# Editing a nanobody against a DUF2703 domain-containing protein

Target, a DUF2703 domain-containing protein from the Terrabacteria group: MEITFLYFEDCPSHEEALDRLREVLQEEGIESSIEMIRVETVEQAQDHCFVGSPTILVDGQDIISPSAGTRYGLACRVYALEDGRISPLPSREMIRRALRSALDHAHE

Starting nanobody, numbered sequentially along its chain: QLQLVESGGGLVQAGGSLRLSCTASGSIYLVGWFRQGPGKEREFVAVINVRKDRTYYVDSVKGRFTISRDNAKNTLYLQMNSLKSEDTAVYYCAAADGSGDATYYWGKGTRVTVSS

Folding the sequences together gives this model.
């Protein structure tokens, strides 16, 4: 399992998102390292298909698929929770679901 | 539940300035501005993390818009200079209070119209 954390330094929430990712990894008993990618330029954002900070990839897949037509760039991302609320952070359940899904594929 | 009250919208000529205000009813962690132009989706404009004193502006407003705070009044300001017609929108204050989910609470919006 490969975990990648992409961020833009000027966005205000990535440190808390990283803390949350680490907490969920511990709760799930997953001992994977996190590859940290600091996105600094529009070119880098395009190269990484970066829709905004923070972005979490599990085995190269965004834990929440961006909408079709979403632009790549140096932006601060928001996450829509299941109850319709908007958060600057991915929820614990979003992270947990993606990690468990990746574990299921690894055992197949 | 965090409540947000915006003010300061109005009609202004292109090249002009406005200052928006947003007063919060409680503690805030992130606070900023979104806007929704005619026939467009709500887009991010600017945000400050009050714990780390970090700011971000969308590229289209960099150098023209500035966030500032009055902590005694628990108020955020958006100074908008060199306004363009494409800045015409309803501007929404949004804030997260640092509770478990850190979700945004929204104001009702204040209208800004930039005439050519």
């Amino acid at each position: 399992m490969e975990i990648t954390f992409l961020y833009f330094e000027d966005c205000p929430s990535h440190e808390e998102a990283l803390d949350r990712l680490r907490e969920v990894l511990q709760e799930e008993g997953i001992e994977s390292s996190i590859e940290m990618i600091r996105v600094e330029t529009v070119e880098q954002a395009q190269d990484h298909c970066f829709v905004g900070s923070p972005t979490i990839l599990v085995d190269g897949q965004d834990i929440i698929s961006p909408s079709a037509g979403t632009r790549y760039g140096l932006a601060c991302r928001v996450y829509a929770l299941e109850d319709g609320r908007i958060s600057p952070l991915p929820s614990r359940e979003m992270i947990r679901r993606a990690l468990r899904s990746a574990l299921d594929h690894a055992h197949e | 539940q965090l409540q947000l009250v915006e003010s300061g919208g109005g009609l202004v000529q292109a090249g002009g300035s406005l200052r928006l205000s947003c007063t919060a009813s409680g503690s805030i962690y992130l606070v900023g501005w979104f806007r929704q132009g005619p026939g467009k989706e709500r887009e991010f404009v600017a945000v400050i993390n009050v714990r780390k004193d970090r700011t971000y502006y969308v590229d289209s407003v960099k150098g023209r818009f500035t966030i500032s705070r009055d902590n005694a009044k628990n108020t955020l300001y958006l100074q908008m200079n060199s306004l363009k017609s494409e800045d015409t929108a309803v501007y929404y204050c949004a804030a997260a209070d640092g509770s478990g989910d850190a979700t945004y609470y929204w104001g009702k919006g204040t209208r800004v119209t930039v005439s050519s």

All structures and outcomes here are computed predictions, not measurements.

## Trial 1

If you try Asn49→Leu in the binder, what do you expect for binding?

A predicted decline. Asn49, in CDR2, rests against target Pro12 and hydrogen-bonds to its backbone. Leucine's side chain cannot form that bond, which may be why the variant has no reliable placement on the target.

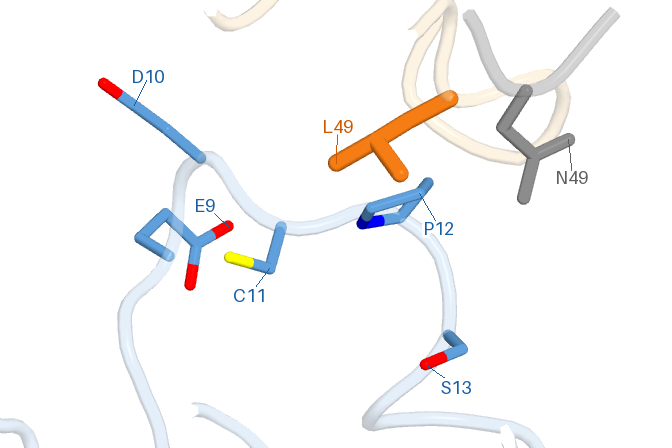
Asn49→Leu overlaid on the parent's pose, with the old side chain gray, the new one orange and target residues Glu9 to Ser13 blue. These views use one predicted model apiece and draw its polar contacts as dashes; the text counts only contacts that most of the models share.

## Trial 2

Does binding go down after Thr103→Val?

No, it is predicted to go up, and this variant becomes the parent. Both side chains at this CDR3 position lie against target Arg85. Valine keeps threonine's branched shape but replaces its hydroxyl with a methyl, probably a better match for arginine's hydrocarbon stem.

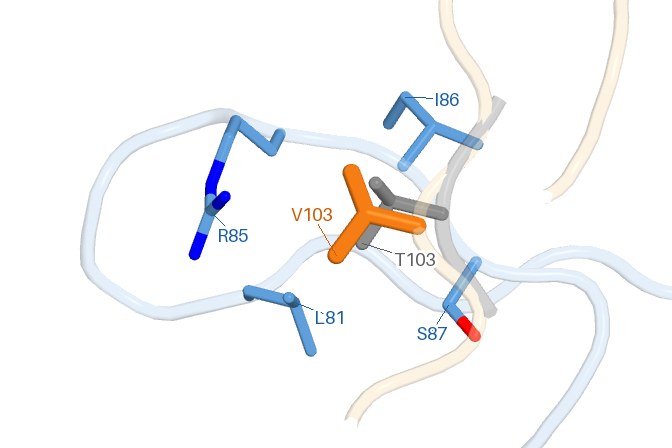
Thr103→Val beside target Leu81, Arg85, Ile86 and Ser87.

## Trial 3

Is Tyr29→Phe likely to reinforce the interaction?

No, predicted binding is about the same, so the parent stays. This CDR1 residue still touches target Glu16 but loses its hydrogen bond there, while contact with target Leu89 passes to binder Ala102. The hydroxyl appears dispensable.

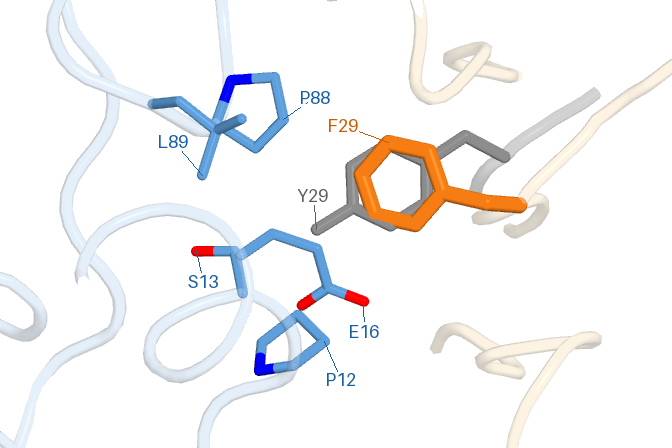
Tyr29→Phe with target Pro12, Glu16 and Leu89.

## Trial 4

Tighter or looser binding after Lys52→Phe?

Looser, the prediction says. Lys52, in CDR2, forms a salt bridge with target Glu15, whereas the variant cannot be placed with confidence. A hydrophobic ring is plausibly a poor neighbor for this acidic patch.

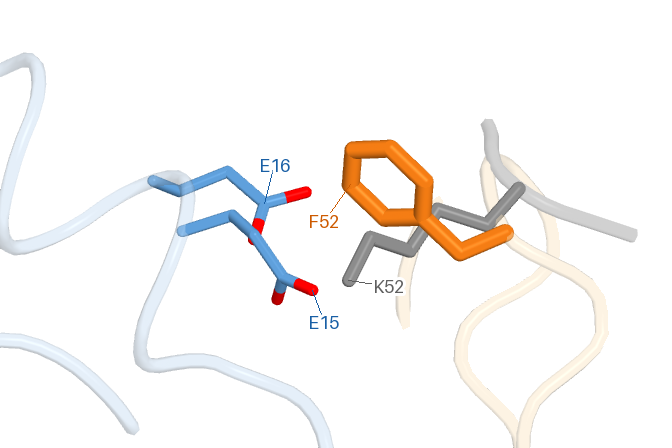
Lys52→Phe near target Glu15 and Glu16.

## Trial 5

What would you anticipate from Leu30→Thr?

A decline in predicted binding. Leu30, in CDR1, spans target Pro12 and Pro88, but the shorter, more polar threonine reaches only Pro12. The binder shifts, gaining some contacts elsewhere while its Tyr29 leaves target Glu16. Bridging both prolines may help seat it.

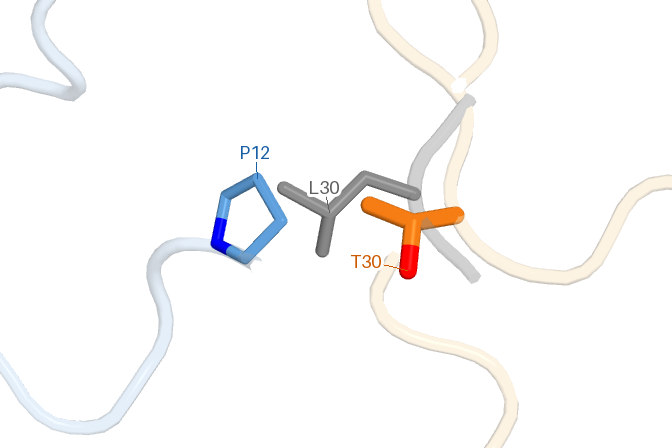
Leu30→Thr at target Pro12, with the parent overlaid on the new pose.

## Trial 6

Does Tyr29→His lower binding?

Yes, predicted binding falls. The parent's tyrosine touches target Glu16 and Leu89, while histidine yields no dependable pose to compare. Since phenylalanine is tolerated, histidine's smaller, more polar ring is a likelier cause than the missing hydroxyl.

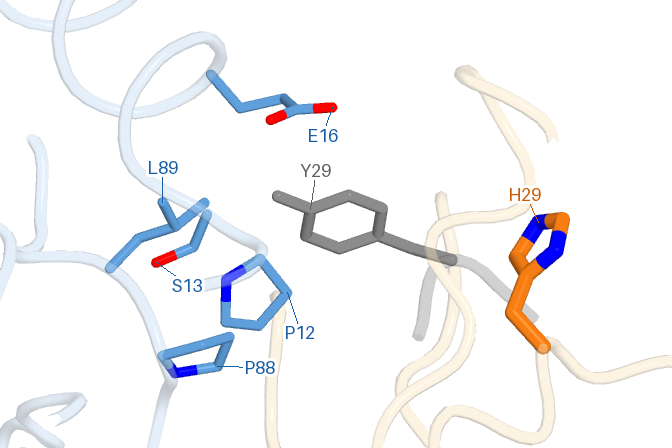
Tyr29→His overlaid on the parent's pose, near target Pro12, Glu16 and Leu89.

## Trial 7

Is Ala96→Val likely to strengthen the interaction?

Yes, it is predicted to, and the edit joins Val103 in the parent. Both residues at this CDR3 position meet target Pro88, and valine's extra methyl groups probably fit that ring more snugly. Elsewhere, binder Ala102 gains contact with target Leu89, and binder Tyr56 loses target Asp10.

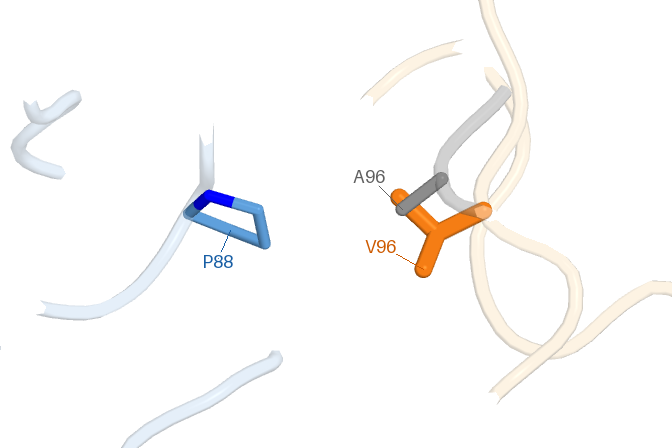
Ala96→Val beside target Pro88.

## Trial 8

Is binding tighter or looser with Lys52→Asn?

Neither, really, in the prediction, and the parent keeps lysine. Asparagine gives up the salt bridge and only grazes target Glu15. Taken with the phenylalanine result, this suggests that polarity matters more here than charge.

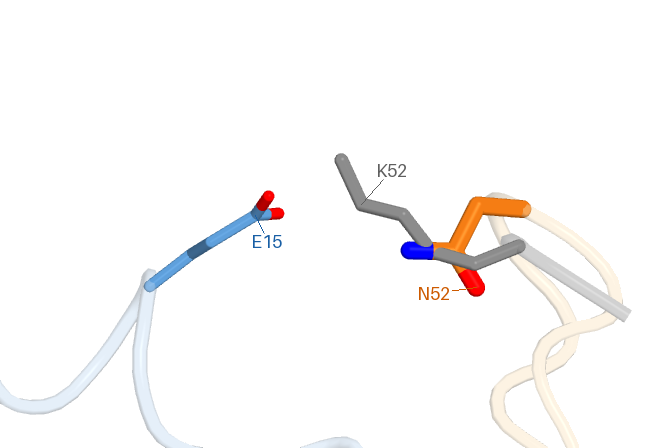
Lys52→Asn beside target Glu15.

## Trial 9

If you try Tyr56→His, how should binding respond?

It is predicted to decline. Tyr56, just past CDR2, lies against target Phe8, Ala75 and Cys76. Histidine keeps Phe8 but trades the others for Asp10 and Leu74, hydrogen-bonding to the latter's backbone. That bond apparently cannot make up for losing the larger ring.

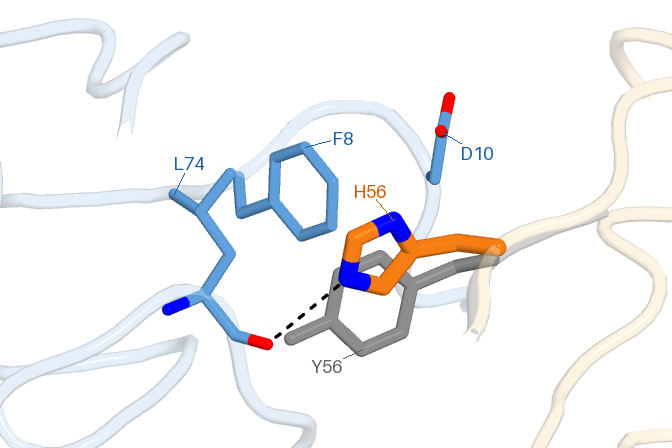
Tyr56→His near target Phe8, Asp10 and Leu74, with the parent overlaid on the new pose.

## Trial 10

Does binding drop after Val103→Leu?

Yes, predicted binding drops sharply. Leucine retains contact with target Arg85 and adds Leu81, so the contacts do not explain the loss. Perhaps the position needs a compact side chain branched close to the backbone, as in valine and threonine.

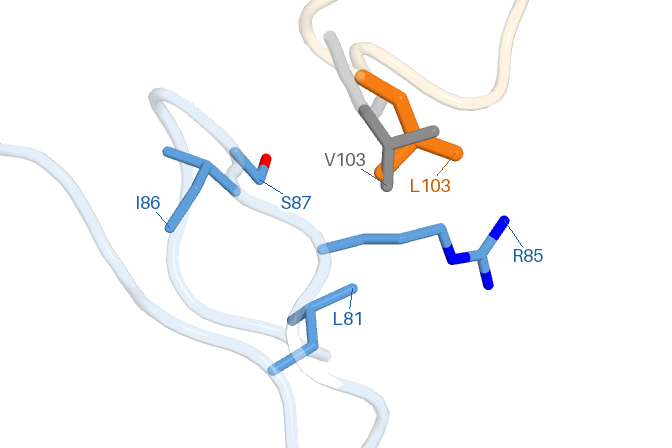
Val103→Leu with target Leu81, Arg85, Ile86 and Ser87.

## Trial 11

Would Tyr56→Leu reinforce the interaction?

No, it is predicted to undermine it severely. Leucine holds on to target Phe8 but loses Ala75 and Cys76. The binder also shifts, separating its Leu30 from target Pro88 and its Val47 from target Pro12. Hydrophobicity alone seems unable to replace a broad, flat ring.

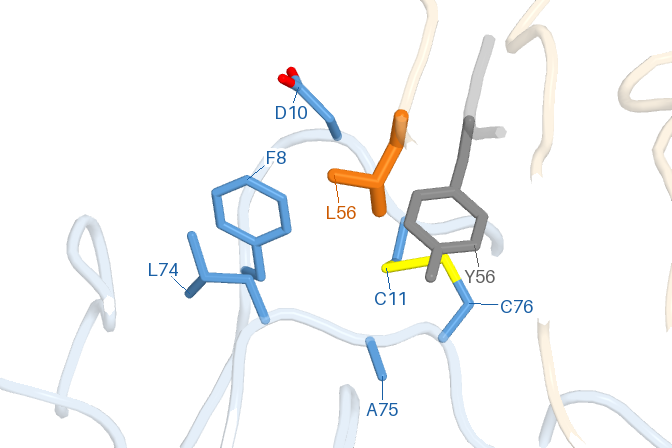
Tyr56→Leu with target Phe8, Ala75 and Cys76.

## Trial 12

Tighter or looser after Tyr56→Phe?

Looser, as modelled. The ring now touches target Asp10 instead of Phe8, Ala75 and Cys76. Only the hydroxyl is removed, so it may help position the ring, although Tyr56 shows no hydrogen bond in this parent.

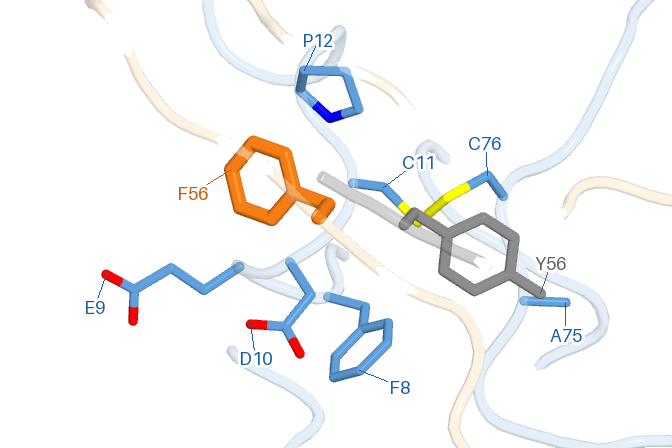
Tyr56→Phe with target Phe8, Asp10, Ala75 and Cys76.

## Trial 13

What outcome would you expect from Asn49→Phe?

A large predicted decline. Asparagine hydrogen-bonds to the backbone of target Pro12, while phenylalanine, like leucine, leaves the binder's placement uncertain. A bulky nonpolar group probably suits this close approach to the target backbone poorly.

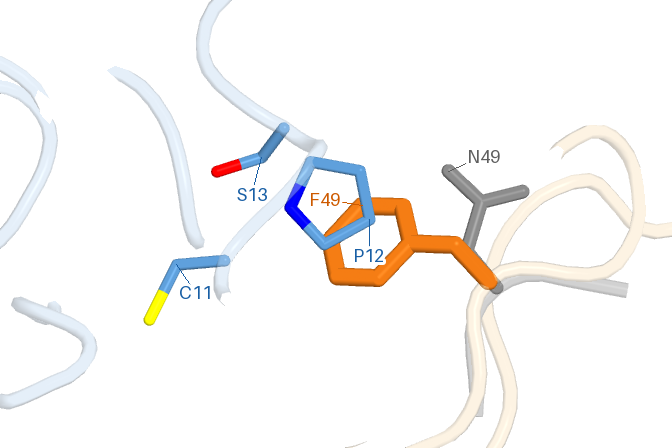
Asn49→Phe near target Cys11, Pro12 and Ser13.

## Trial 14

Does Ala102→Tyr reduce binding?

No, predicted binding rises, and the edit is carried forward. Alanine, in CDR3, touches target Leu89 and makes a backbone hydrogen bond to target Ser87. Tyrosine keeps both, reaches target Glu16 and Pro88, and hydrogen-bonds to Ser13. Linking these two stretches of the target seems to outweigh losing binder Asn49's contact with target Pro12 and binder Gly100's bond to target Arg20.

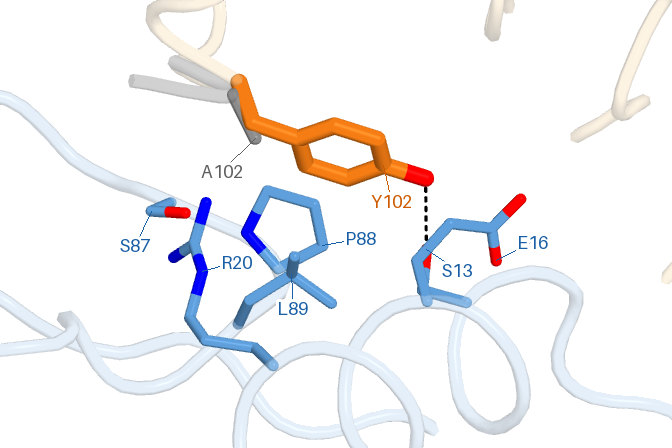
Ala102→Tyr with target Ser13, Glu16, Ser87, Pro88 and Leu89.

## Trial 15

Is the interaction likely to be strengthened by Lys52→Arg?

No, it is predicted to stay level, so lysine remains. Either residue forms salt bridges with target Glu15 and Glu16, and arginine's added packing against Glu15 brings no evident benefit. This fits a position that accepts varied polar side chains.

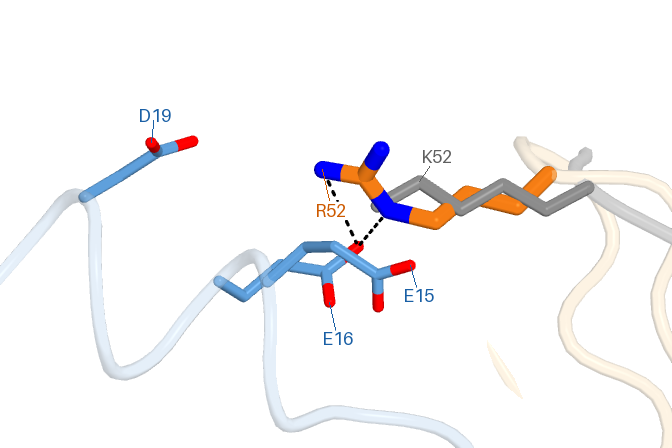
Lys52→Arg near target Glu15, Glu16 and Asp19.

## Trial 16

Does Thr55→Ala tighten or loosen binding?

Neither, by prediction, and the parent is unchanged. Threonine, at the end of CDR2, only brushes target Asp10, and alanine has no consistent partner. Salt bridges from binder Lys52 to target Glu16 and binder Arg54 to target Glu15 disappear, apparently at little cost.

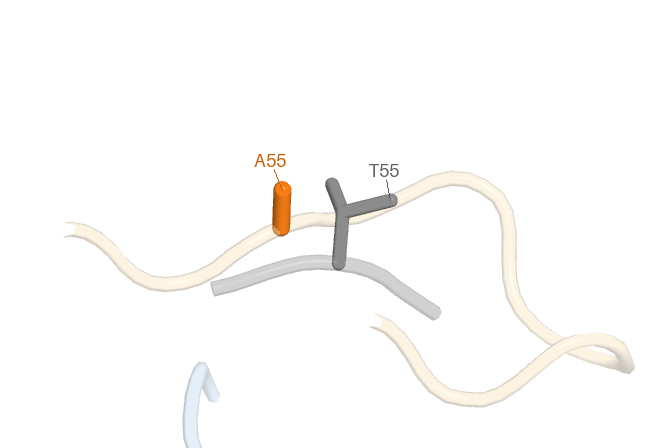
Thr55→Ala, with no target residue close enough to draw.

## Trial 17

If you try Tyr102→Lys, what happens to binding?

It is expected to weaken. Lysine gains a salt bridge with target Glu16 but loses the Ser13 hydrogen bond and the Pro88 contact. It also sits near positively charged target Arg20, so repulsion may add to the cost of removing the ring.

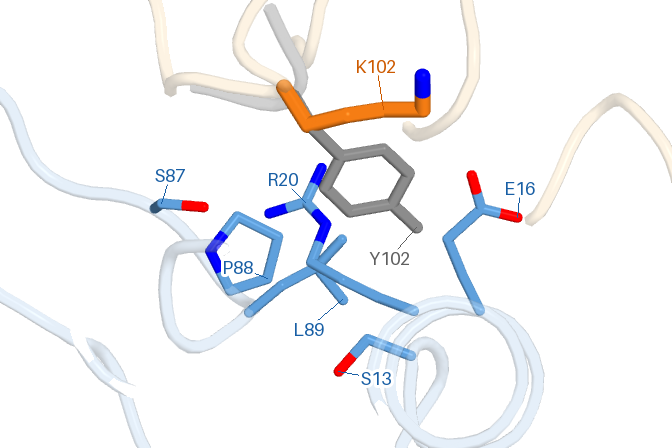
Tyr102→Lys with target Ser13, Glu16, Arg20 and Pro88.

## Trial 18

Does binding go down with Tyr56→Thr?

Yes, steeply, in the prediction. In this parent, tyrosine contacts target Phe8, Asp10, Cys11 and Cys76. Threonine keeps Phe8 and hydrogen-bonds to the Asp10 backbone but reaches neither cysteine. As with leucine, binder Val47 loses target Pro12, suggesting that the ring also supports neighboring contacts.

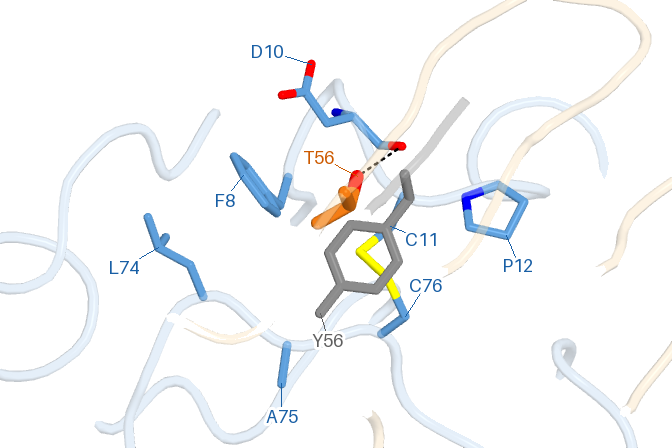
Tyr56→Thr with target Phe8, Asp10, Cys11 and Cys76.

## What this target wants from a binder

The best design carries Ala96→Val/Ala102→Tyr/Thr103→Val. It is predicted to bind far better than the starting nanobody, with moderate confidence in its modelled interface.

Final sequence: QLQLVESGGGLVQAGGSLRLSCTASGSIYLVGWFRQGPGKEREFVAVINVRKDRTYYVDSVKGRFTISRDNAKNTLYLQMNSLKSEDTAVYYCAAVDGSGDYVYYWGKGTRVTVSS

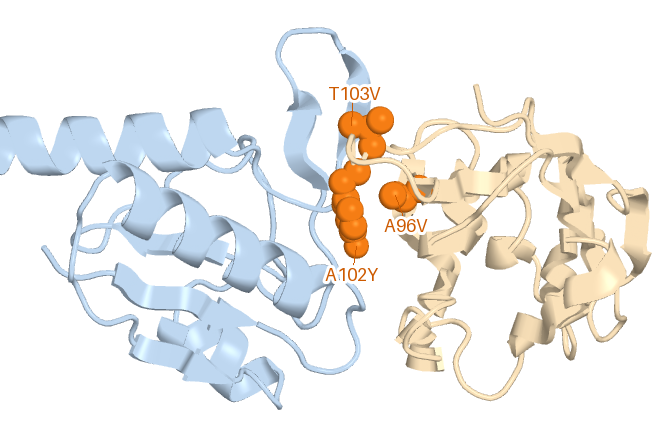
The final complex, with the target pale blue, the binder pale orange and the side chains of Ala96→Val/Ala102→Tyr/Thr103→Val as orange spheres.

The predictions favor a CDR3 fitted closely along target Arg85 to Leu89. That means valine at binder position 96 against target Pro88, compact valine at 103 against target Arg85, and tyrosine at 102 reaching across to target Ser13. Binder Asp101 and Tyr104 also engage this stretch, though neither is tested.

Elsewhere in the binder, they favor keeping tyrosine at 56 against target Phe8 and Cys76, leucine at 30 between target Pro12 and Pro88, and tyrosine or phenylalanine at 29. Position 52, facing target Glu15, accepts lysine, arginine or asparagine. Asparagine is preferred at 49, although its alternatives are tested only before Tyr102 arrives.

The changes to avoid, on these predictions, are bulky nonpolar residues at binder positions 49 and 52, histidine at 29, threonine at 30, lysine at 102, leucine at 103 and replacements for Tyr56, especially those without a ring.